The target is a protein-tyrosine-phosphatase from Burkholderia: MNTLSEVHHRRDGQAADTTRGERSRSILVLCDGNICRSPMAVAMLARRFPSDRIDSAGLVALVGNRAEPIAVALMRSRGIDISDHIAKQVSWSMAKSADVIFTMTDAQKKRVEALYPFARGRVFRIGHLSGSDVADPYQRGEAAFEWALKDIESAVASWLSVLNNETK

The starting design is a 69-residue minibinder: MKLTPEEKSAILRIINDLFQAALKSGAKMVSILDKSGGENSEKDMKYVSEILEKELEFLHKIRKEVKNN

Folding the sequences together gives this model.
């Protein structure tokens, strides 16, 4: 049994020990309101990175709100239930403890780095590898949410080799 | 007191502007402290960040009150 939390990801079949994996990697996903883009991004990341602790917050969060109904419906159509999501404001301690911070836009990345300078080098626009932002679908209808989700799925896929440690 | 939809919308825009101003001001203060590199700079930046977080929480509460009225 691990002496820390239940962290165990040795992918090469070593039972143990978890010498490197005693703590799971933490990924923090940020958008503005924490009700549209980042809840969907958490869902997509969690599917691809089940060993990671993946959470979200907002830079100007609608604290206490659930995810937008269209986002909930889109995730449910992919077999993922985000109906329990509650929006929260990003904090110093969340930024400090995250191993990776994803933002939806380059402007958000710059703001996070200005607010949390210690996190420079750990903050990435999620579409960094394709050089693109994930546009805010808020109040723009189902099609905008579908486009945002498509961009998020593509962005998450682009991070697979980088975040999977390539030691498979 | 009741607000017309137009008055409510105008007040919500002002509150959103205050959100943005608070973030911009906080980020500027943190940047100054970070560039100074003083012995207590991390502690001071954390303090500024925590003040900002409380300000944003207060603005959110006001926004909820306006939306619900």
């Amino acid at each position: 049994m691990n002496t820390l939390s239940e962290v165990h990801h040795r992918r090469d079949g070593q039972a143990a020990d978890t010498t490197r994996g005693e703590r799971s990697r933490s990924i923090l996903v940020l958008c503005d309101g924490n009700i549209c883009r980042s809840p969907m991004a958490v869902a997509m990341l969690a599917r691809r990175f089940p060993s990671d602790r993946i959470d979200s917050a907002g830079l100007v969060a609608l604290v206490g709100n659930r995810a937008e109904p269209i986002a909930v419906a889109l995730m449910r159509s992919r077999g993922i239930d985000i109906s329990d999501h509650i929006a929260k404001q990003v904090s110093w301690s969340m930024a400090k403890s995250a191993d990776v911070i994803f933002t939806m836009t380059d402007a958000q990345k710059k703001r996070v780095e200005a607010l949390y300078p210690f996190a420079r080098g750990r903050v990435f626009r999620i579409g960094h590898l394709s050089g693109s932002d994930v546009a805010d679908p808020y109040q723009r209808g189902e099609a905008a949410f579908e486009w945002a989700l498509k961009d998020i799925e593509s962005a998450v896929a682009s991070w697979l080799s980088v975040l999977n440690n390539e030691t498979k | 007191m009741k607000l017309t939809p137009e008055e409510k919308s105008a007040i919500l825009r002002i509150i959103n502007d205050l959100f943005q101003a608070a973030l911009k001001s906080g980020a500027k203060m943190v940047s100054i402290l970070d560039k100074s590199g003083g012995e207590n700079s991390e502690k001071d930046m954390k303090y500024v960040s925590e003040i900002l977080e409380k300000e944003l929480e207060f603005l959110h509460k006001i926004r909820k009150e306006v939306k619900n009225n």

The site includes a stretch of target loop from Leu59 to Asn65, a region around Gln89, Trp92 and Lys96, and a patch where the nonpolar Ala114, Leu115 and Pro117 accompany Arg111 and Arg120. The binder lays two helices across it.

All structures here are predicted, and every binding outcome is computed from their interfaces rather than measured. Each variant mutates the binder and is compared with the working design, the best one up to that point.

Assume Lys46→Ser/Glu53→Ile were introduced. Is binding predicted to drop?

Result: Yes, it is predicted to drop sharply. On helix 2, Lys46 rests against target Trp92, while Glu53 touches target Ser91 and hydrogen-bonds to the Trp92 backbone. The variant has no reliable bound pose. Isoleucine's side chain cannot make that bond and serine offers less surface, so either mutation could be responsible.

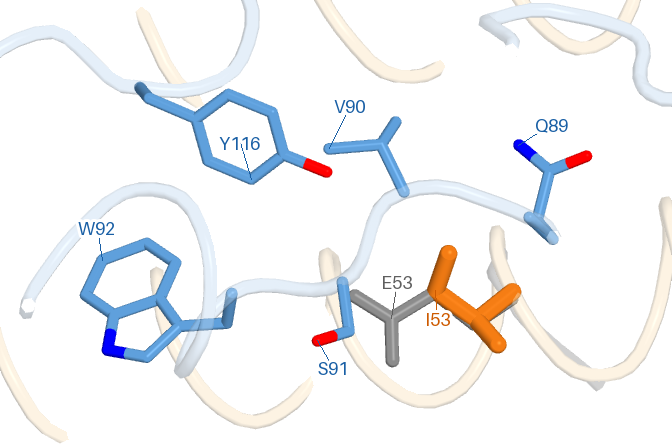
Glu53→Ile is overlaid on the earlier pose near target Ser91 and Trp92, with the old side chain gray, the new one orange and target residues blue. Each close-up shows one of several predicted models, with close polar atoms joined by dashes; the discussion ignores those that don't recur across predictions.

Does Leu23→Thr/Val30→Trp hurt binding?

Result: Yes, predicted binding suffers badly. On helix 1, Leu23 meets target Val60 and Arg111, and Val30 meets target Pro117. The mutated binder cannot be placed with confidence. Threonine is shorter and less suited to a helix, and tryptophan may crowd the proline, but their effects are not separated.

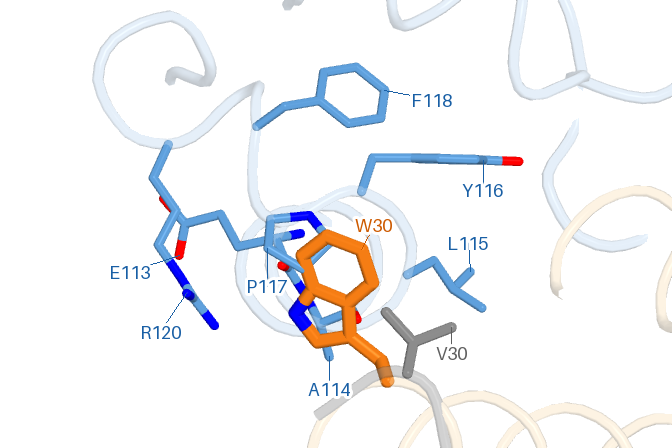
Val30→Trp is overlaid on the earlier pose near target Leu115, Tyr116 and Pro117.

What's the likely effect of Ala27→Val/His60→Trp?

Result: A large predicted loss. Ala27 on helix 1 fits against target Ala114 and Leu115. His60 on helix 2 lies against target Leu62 and Val63, hydrogen-bonding to the latter's backbone. Both replacements add bulk at existing contacts, which may be why no convincing complex emerges.

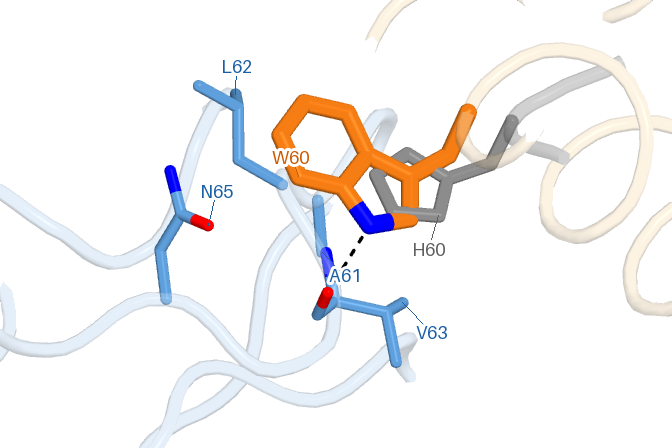
His60→Trp is shown beside target Leu62 and Val63.

Assume Lys46→Glu/Arg63→Gln were introduced. Is binding predicted to drop?

Result: No, it is predicted to rise, and this becomes the working design. The contacts of these helix 2 residues do not explain the gain: Glu46 leans on target Trp92 as lysine does, and Gln63, like arginine, only grazes target Leu62. Reduced positive charge might suit a site bearing lysine and arginines.

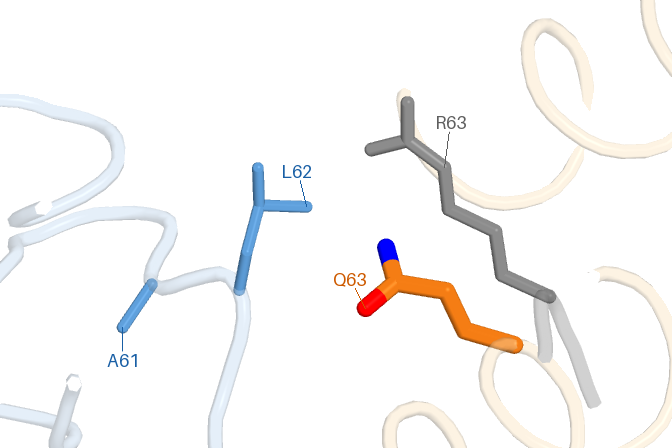
Arg63→Gln is shown near target Ala61 and Leu62.

Does Leu23→Met/Ser49→Asp hurt binding?

Result: Yes, modelled binding is far weaker. In the working design, Leu23 brushes target residues including Leu59 and Leu115, and Ser49 on helix 2 sits against target Trp92. The variant's placement is uncertain. Burying a charged aspartate against an aromatic ring is plausibly costly, though methionine may contribute.

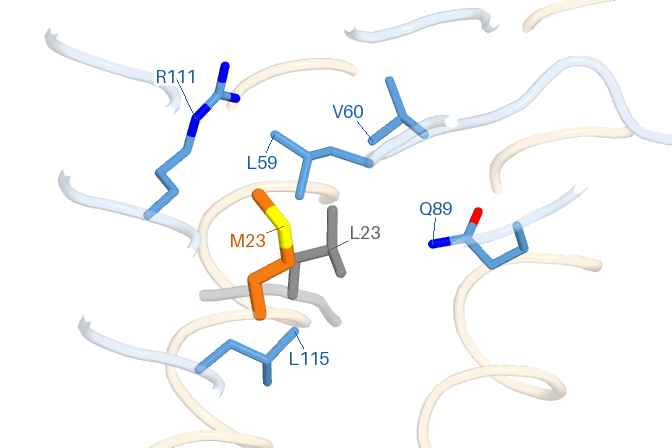
Leu23→Met is shown among target Leu59, Val60, Arg111 and Leu115.

What's the likely effect of Leu23→Trp/Leu56→Val?

Result: A predicted loss. Trp23 presses on target Leu59, Arg111 and Leu115, which leucine only brushes, while position 56 on helix 2 trades target Gln89 for Val60. Target Leu115 gains contact with binder Val30 and Leu52 but loses binder Ala27. The rearrangement suggests that the helices settle differently, and that added contact need not mean a better fit.

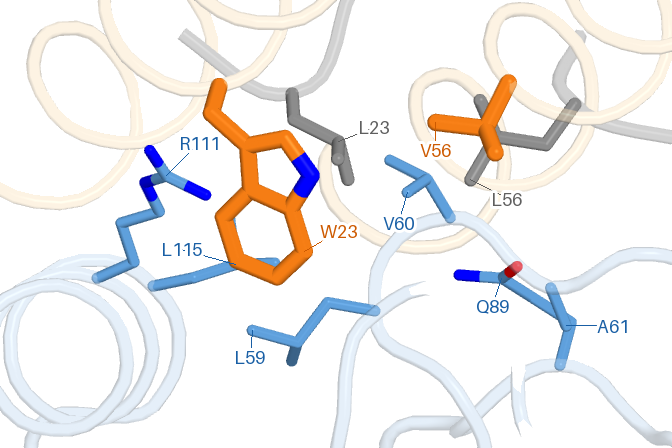
Leu23→Trp/Leu56→Val is shown with target Leu59, Val60, Gln89, Arg111 and Leu115.

Assume Glu42→Asn/Met45→Phe were introduced. Is binding predicted to drop?

Result: Yes, a steep drop is predicted. On helix 2, Glu42 forms a salt bridge with target Lys96, and Met45 lies against target Trp92. The variant finds no dependable docking position. Neutral asparagine cannot keep the charge pair, and rigid phenylalanine may not fit where flexible methionine does.

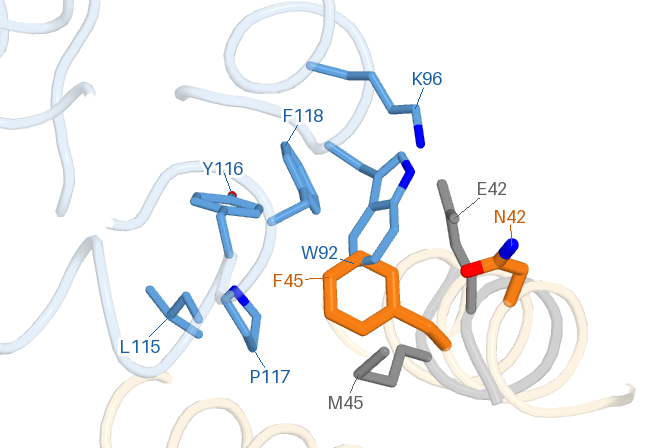
Glu42→Asn/Met45→Phe is overlaid on the earlier pose near target Trp92, Lys96 and Pro117.

Does Lys24→Asp/Lys64→Arg hurt binding?

Result: No, it is predicted to help, and both mutations join the working design. Lys24 on helix 1 has no lasting partner, whereas Asp24 forms a salt bridge with target Arg111. Position 64 on helix 2 makes no stable target contact before or after. The new charge pair is the likelier cause, although it is not tested alone.

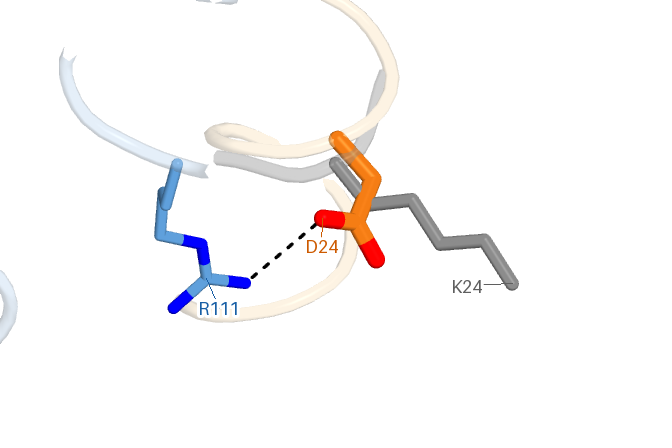
Lys24→Asp is shown with target Arg111.

What's the likely effect of Gln20→Leu/Lys67→Ile?

Result: Binding is expected to weaken. Gln20 on helix 1 hydrogen-bonds to target Arg111, while Leu20 instead rests on target Val60. Near the end of helix 2, Ile67 loses lysine's faint contact with target Leu62. The added nonpolar contact may not repay the missing hydrogen bond.

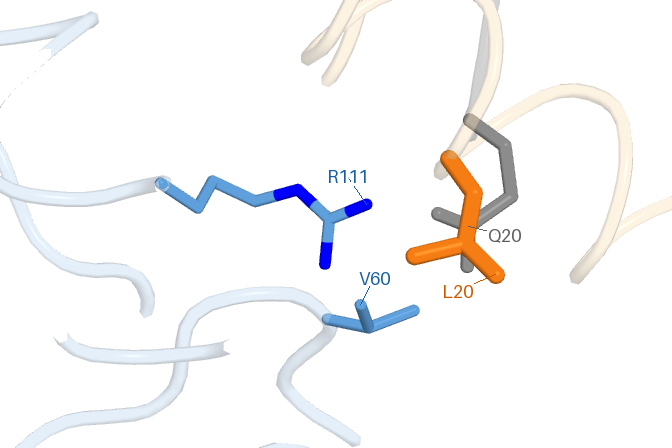
Gln20→Leu is shown with target Val60 and Arg111.

Assume Gln20→Leu/Leu23→Gln were introduced. Is binding predicted to drop?

Result: No, it is predicted to stay about level, and the working design is retained. Gln20's side-chain hydrogen bond to target Arg111 gives way to one from the Leu20 backbone. Gln23 keeps leucine's contact with that arginine, adds hydrogen bonds to it and to the target Leu59 backbone, and touches target Leu115. These bonds may compensate for losing Gln20.

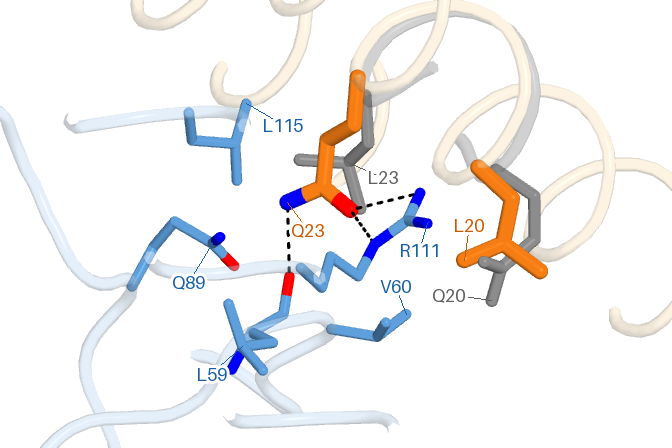
Gln20→Leu/Leu23→Gln is shown among target Leu59, Val60, Arg111 and Leu115.

Does Asp24→Glu/Met45→Ala hurt binding?

Result: Yes, computed binding falls. Glu24 keeps the negative charge but loses the salt bridge to target Arg111, suggesting that length matters too. Ala45 still touches target Trp92, though with a much smaller side chain than methionine. Either change could account for the loss.

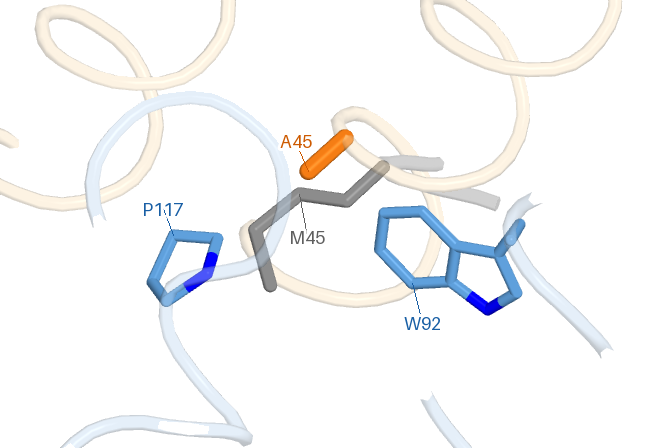
Met45→Ala is shown beside target Trp92 and Pro117.

What's the likely effect of Ala27→Gly/Ser49→Gly?

Result: A loss in predicted binding. Position 27's contact with target Ala114 and Leu115 becomes marginal, as does position 49's with target Trp92. Even these small side chains appear to fill useful space, and glycine's flexibility may also destabilize both helices.

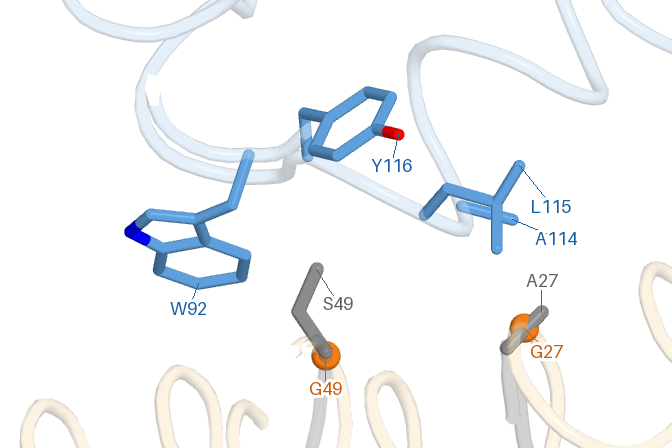
Ala27→Gly/Ser49→Gly is shown with target Trp92, Ala114 and Leu115.

Assume Glu46→Asp/Glu53→Lys were introduced. Is binding predicted to drop?

Result: Yes, the predicted drop is large. Both glutamates engage target Trp92, and without them no trustworthy pose is found. Aspartate shortens the reach of position 46, while lysine reverses the charge at 53 and cannot accept a hydrogen bond from the target backbone. This echoes the Ile53 variant and points to Glu53, though both variants also alter position 46.

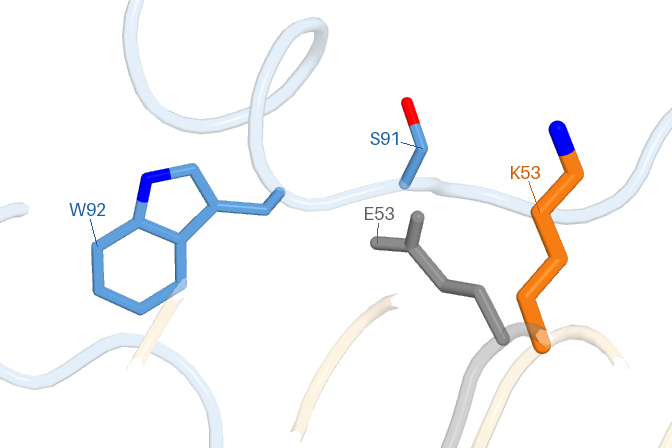
Glu53→Lys is shown beside target Ser91 and Trp92.

Does Ala27→Met/Glu46→Met hurt binding?

Result: Yes, it is predicted to hurt. Met27 keeps target Ala114 and Leu115 and also reaches Arg111, while Met46 stays on target Trp92. Binder Val30 gains target Leu115, but binder Phe19 loses target Gln89. The contacts give no clear explanation; extra bulk at 27 or lost negative charge at 46 may be the cost.

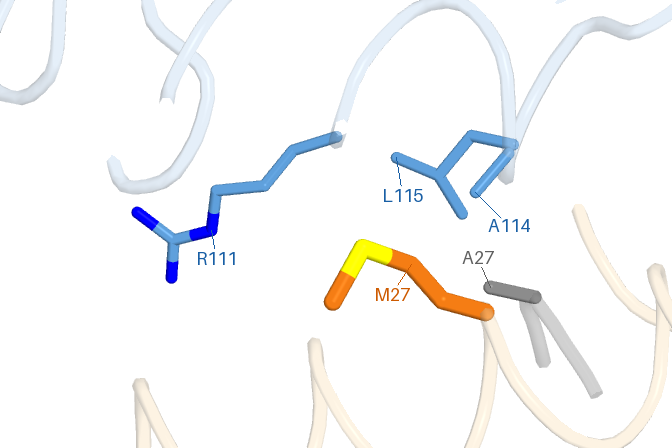
Ala27→Met is shown with target Arg111, Ala114 and Leu115.

What's the likely effect of Phe19→Met/Val30→Ile?

Result: A predicted gain, and both helix 1 mutations enter the working design. Met19 keeps target Val60 but gives up Gln89, and Ile30 extends from target Pro117 to cover Leu115 too. Binder Leu23, His60 and Gln63 gain packing against target Leu115, Gln89 and Leu62, respectively. Together the mutations may let both helices sit more snugly.

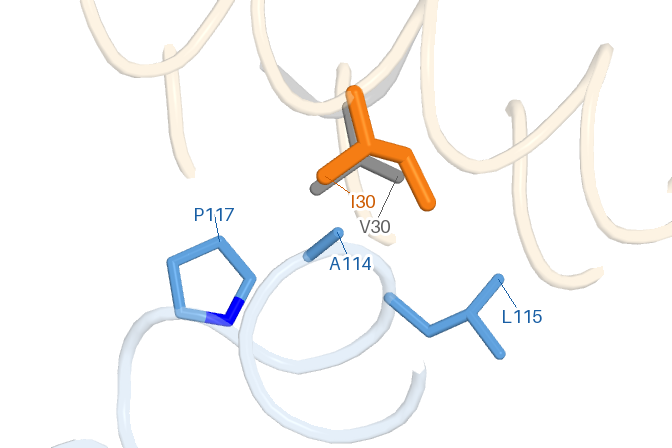
Val30→Ile is shown with target Ala114, Leu115 and Pro117.

Assume Ile62→Leu/Lys67→Ile were introduced. Is binding predicted to drop?

Result: No, little change is predicted, so the working design stands. On helix 2, binder position 62 has no persistent target contact with either side chain, and position 67 only skims target Asn65 in both forms. Both appear peripheral to binding.

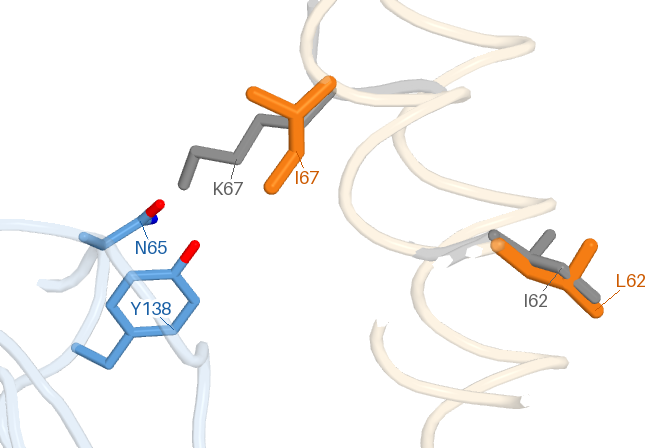
Ile62→Leu/Lys67→Ile is shown with target Asn65 and Tyr138.

Does Gln20→Leu/Leu23→Gln hurt binding now that the binder carries Met19 and Ile30?

Result: No, predicted binding is essentially unchanged, and the pair is not kept. Leu20 retains contact with target Val60 but loses the hydrogen bond to Arg111. Gln23 replaces leucine's packing on target Arg111 and Leu59 with hydrogen bonds, the latter to the backbone, and still meets Leu115. Binder Asn16 also reaches target Val60. Bonding at 23 again seems to offset the loss at 20.

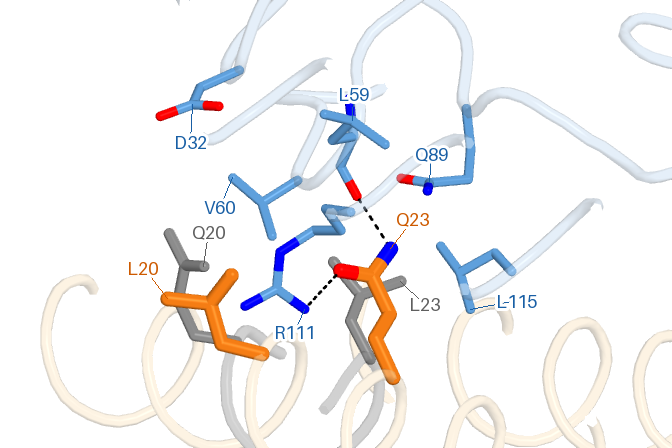
Gln20→Leu/Leu23→Gln is shown with target Asp32, Leu59, Val60, Arg111 and Leu115.

The best design overall is: MKLTPEEKSAILRIINDLMQAALDSGAKMISILDKSGGENSEKDMEYVSEILEKELEFLHKIQREVKNN

It carries Phe19→Met/Lys24→Asp/Val30→Ile/Lys46→Glu/Arg63→Gln/Lys64→Arg and is predicted to bind far better than the start, with a confidently modelled interface.

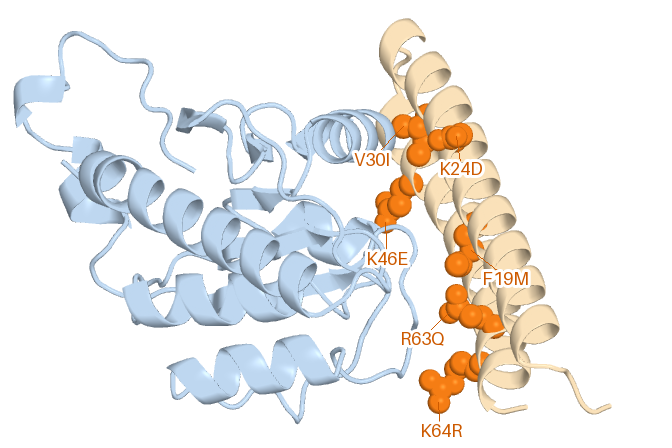
The final complex shows the target in pale blue and the binder in pale orange, with side chains that differ from the start as orange spheres.

What does this target want from a binder?

On helix 1, the predictions favor moderately sized nonpolar residues: Met19 on target Val60, Leu23 on target Leu59 and Leu115, and Ile30 across target Leu115 and Pro117, with a small alanine at 27. They also favor polar partners for target Arg111, namely aspartate at 24 and a glutamine at 20 or 23. Binder Asp34 pairs with target Arg120, though its importance is untested.

On helix 2, they favor Glu42 opposite target Lys96, and Met45, Glu46, a small neutral Ser49 and a hydrogen-bonding Glu53 around target Trp92. Farther along, binder Leu56 and His60 meet target Gln89, binder Gln63 rests on target Leu62, and binder Arg64 hydrogen-bonds to the target Val63 backbone in the final model.

Because the mutations come in pairs, each single-position preference is an inference. With that limit, the predictions discourage tryptophan at binder positions 23, 30 and 60, added bulk at 27, phenylalanine at 45, aspartate at 49, glycine at the close contacts, and removing Glu42 or Glu53.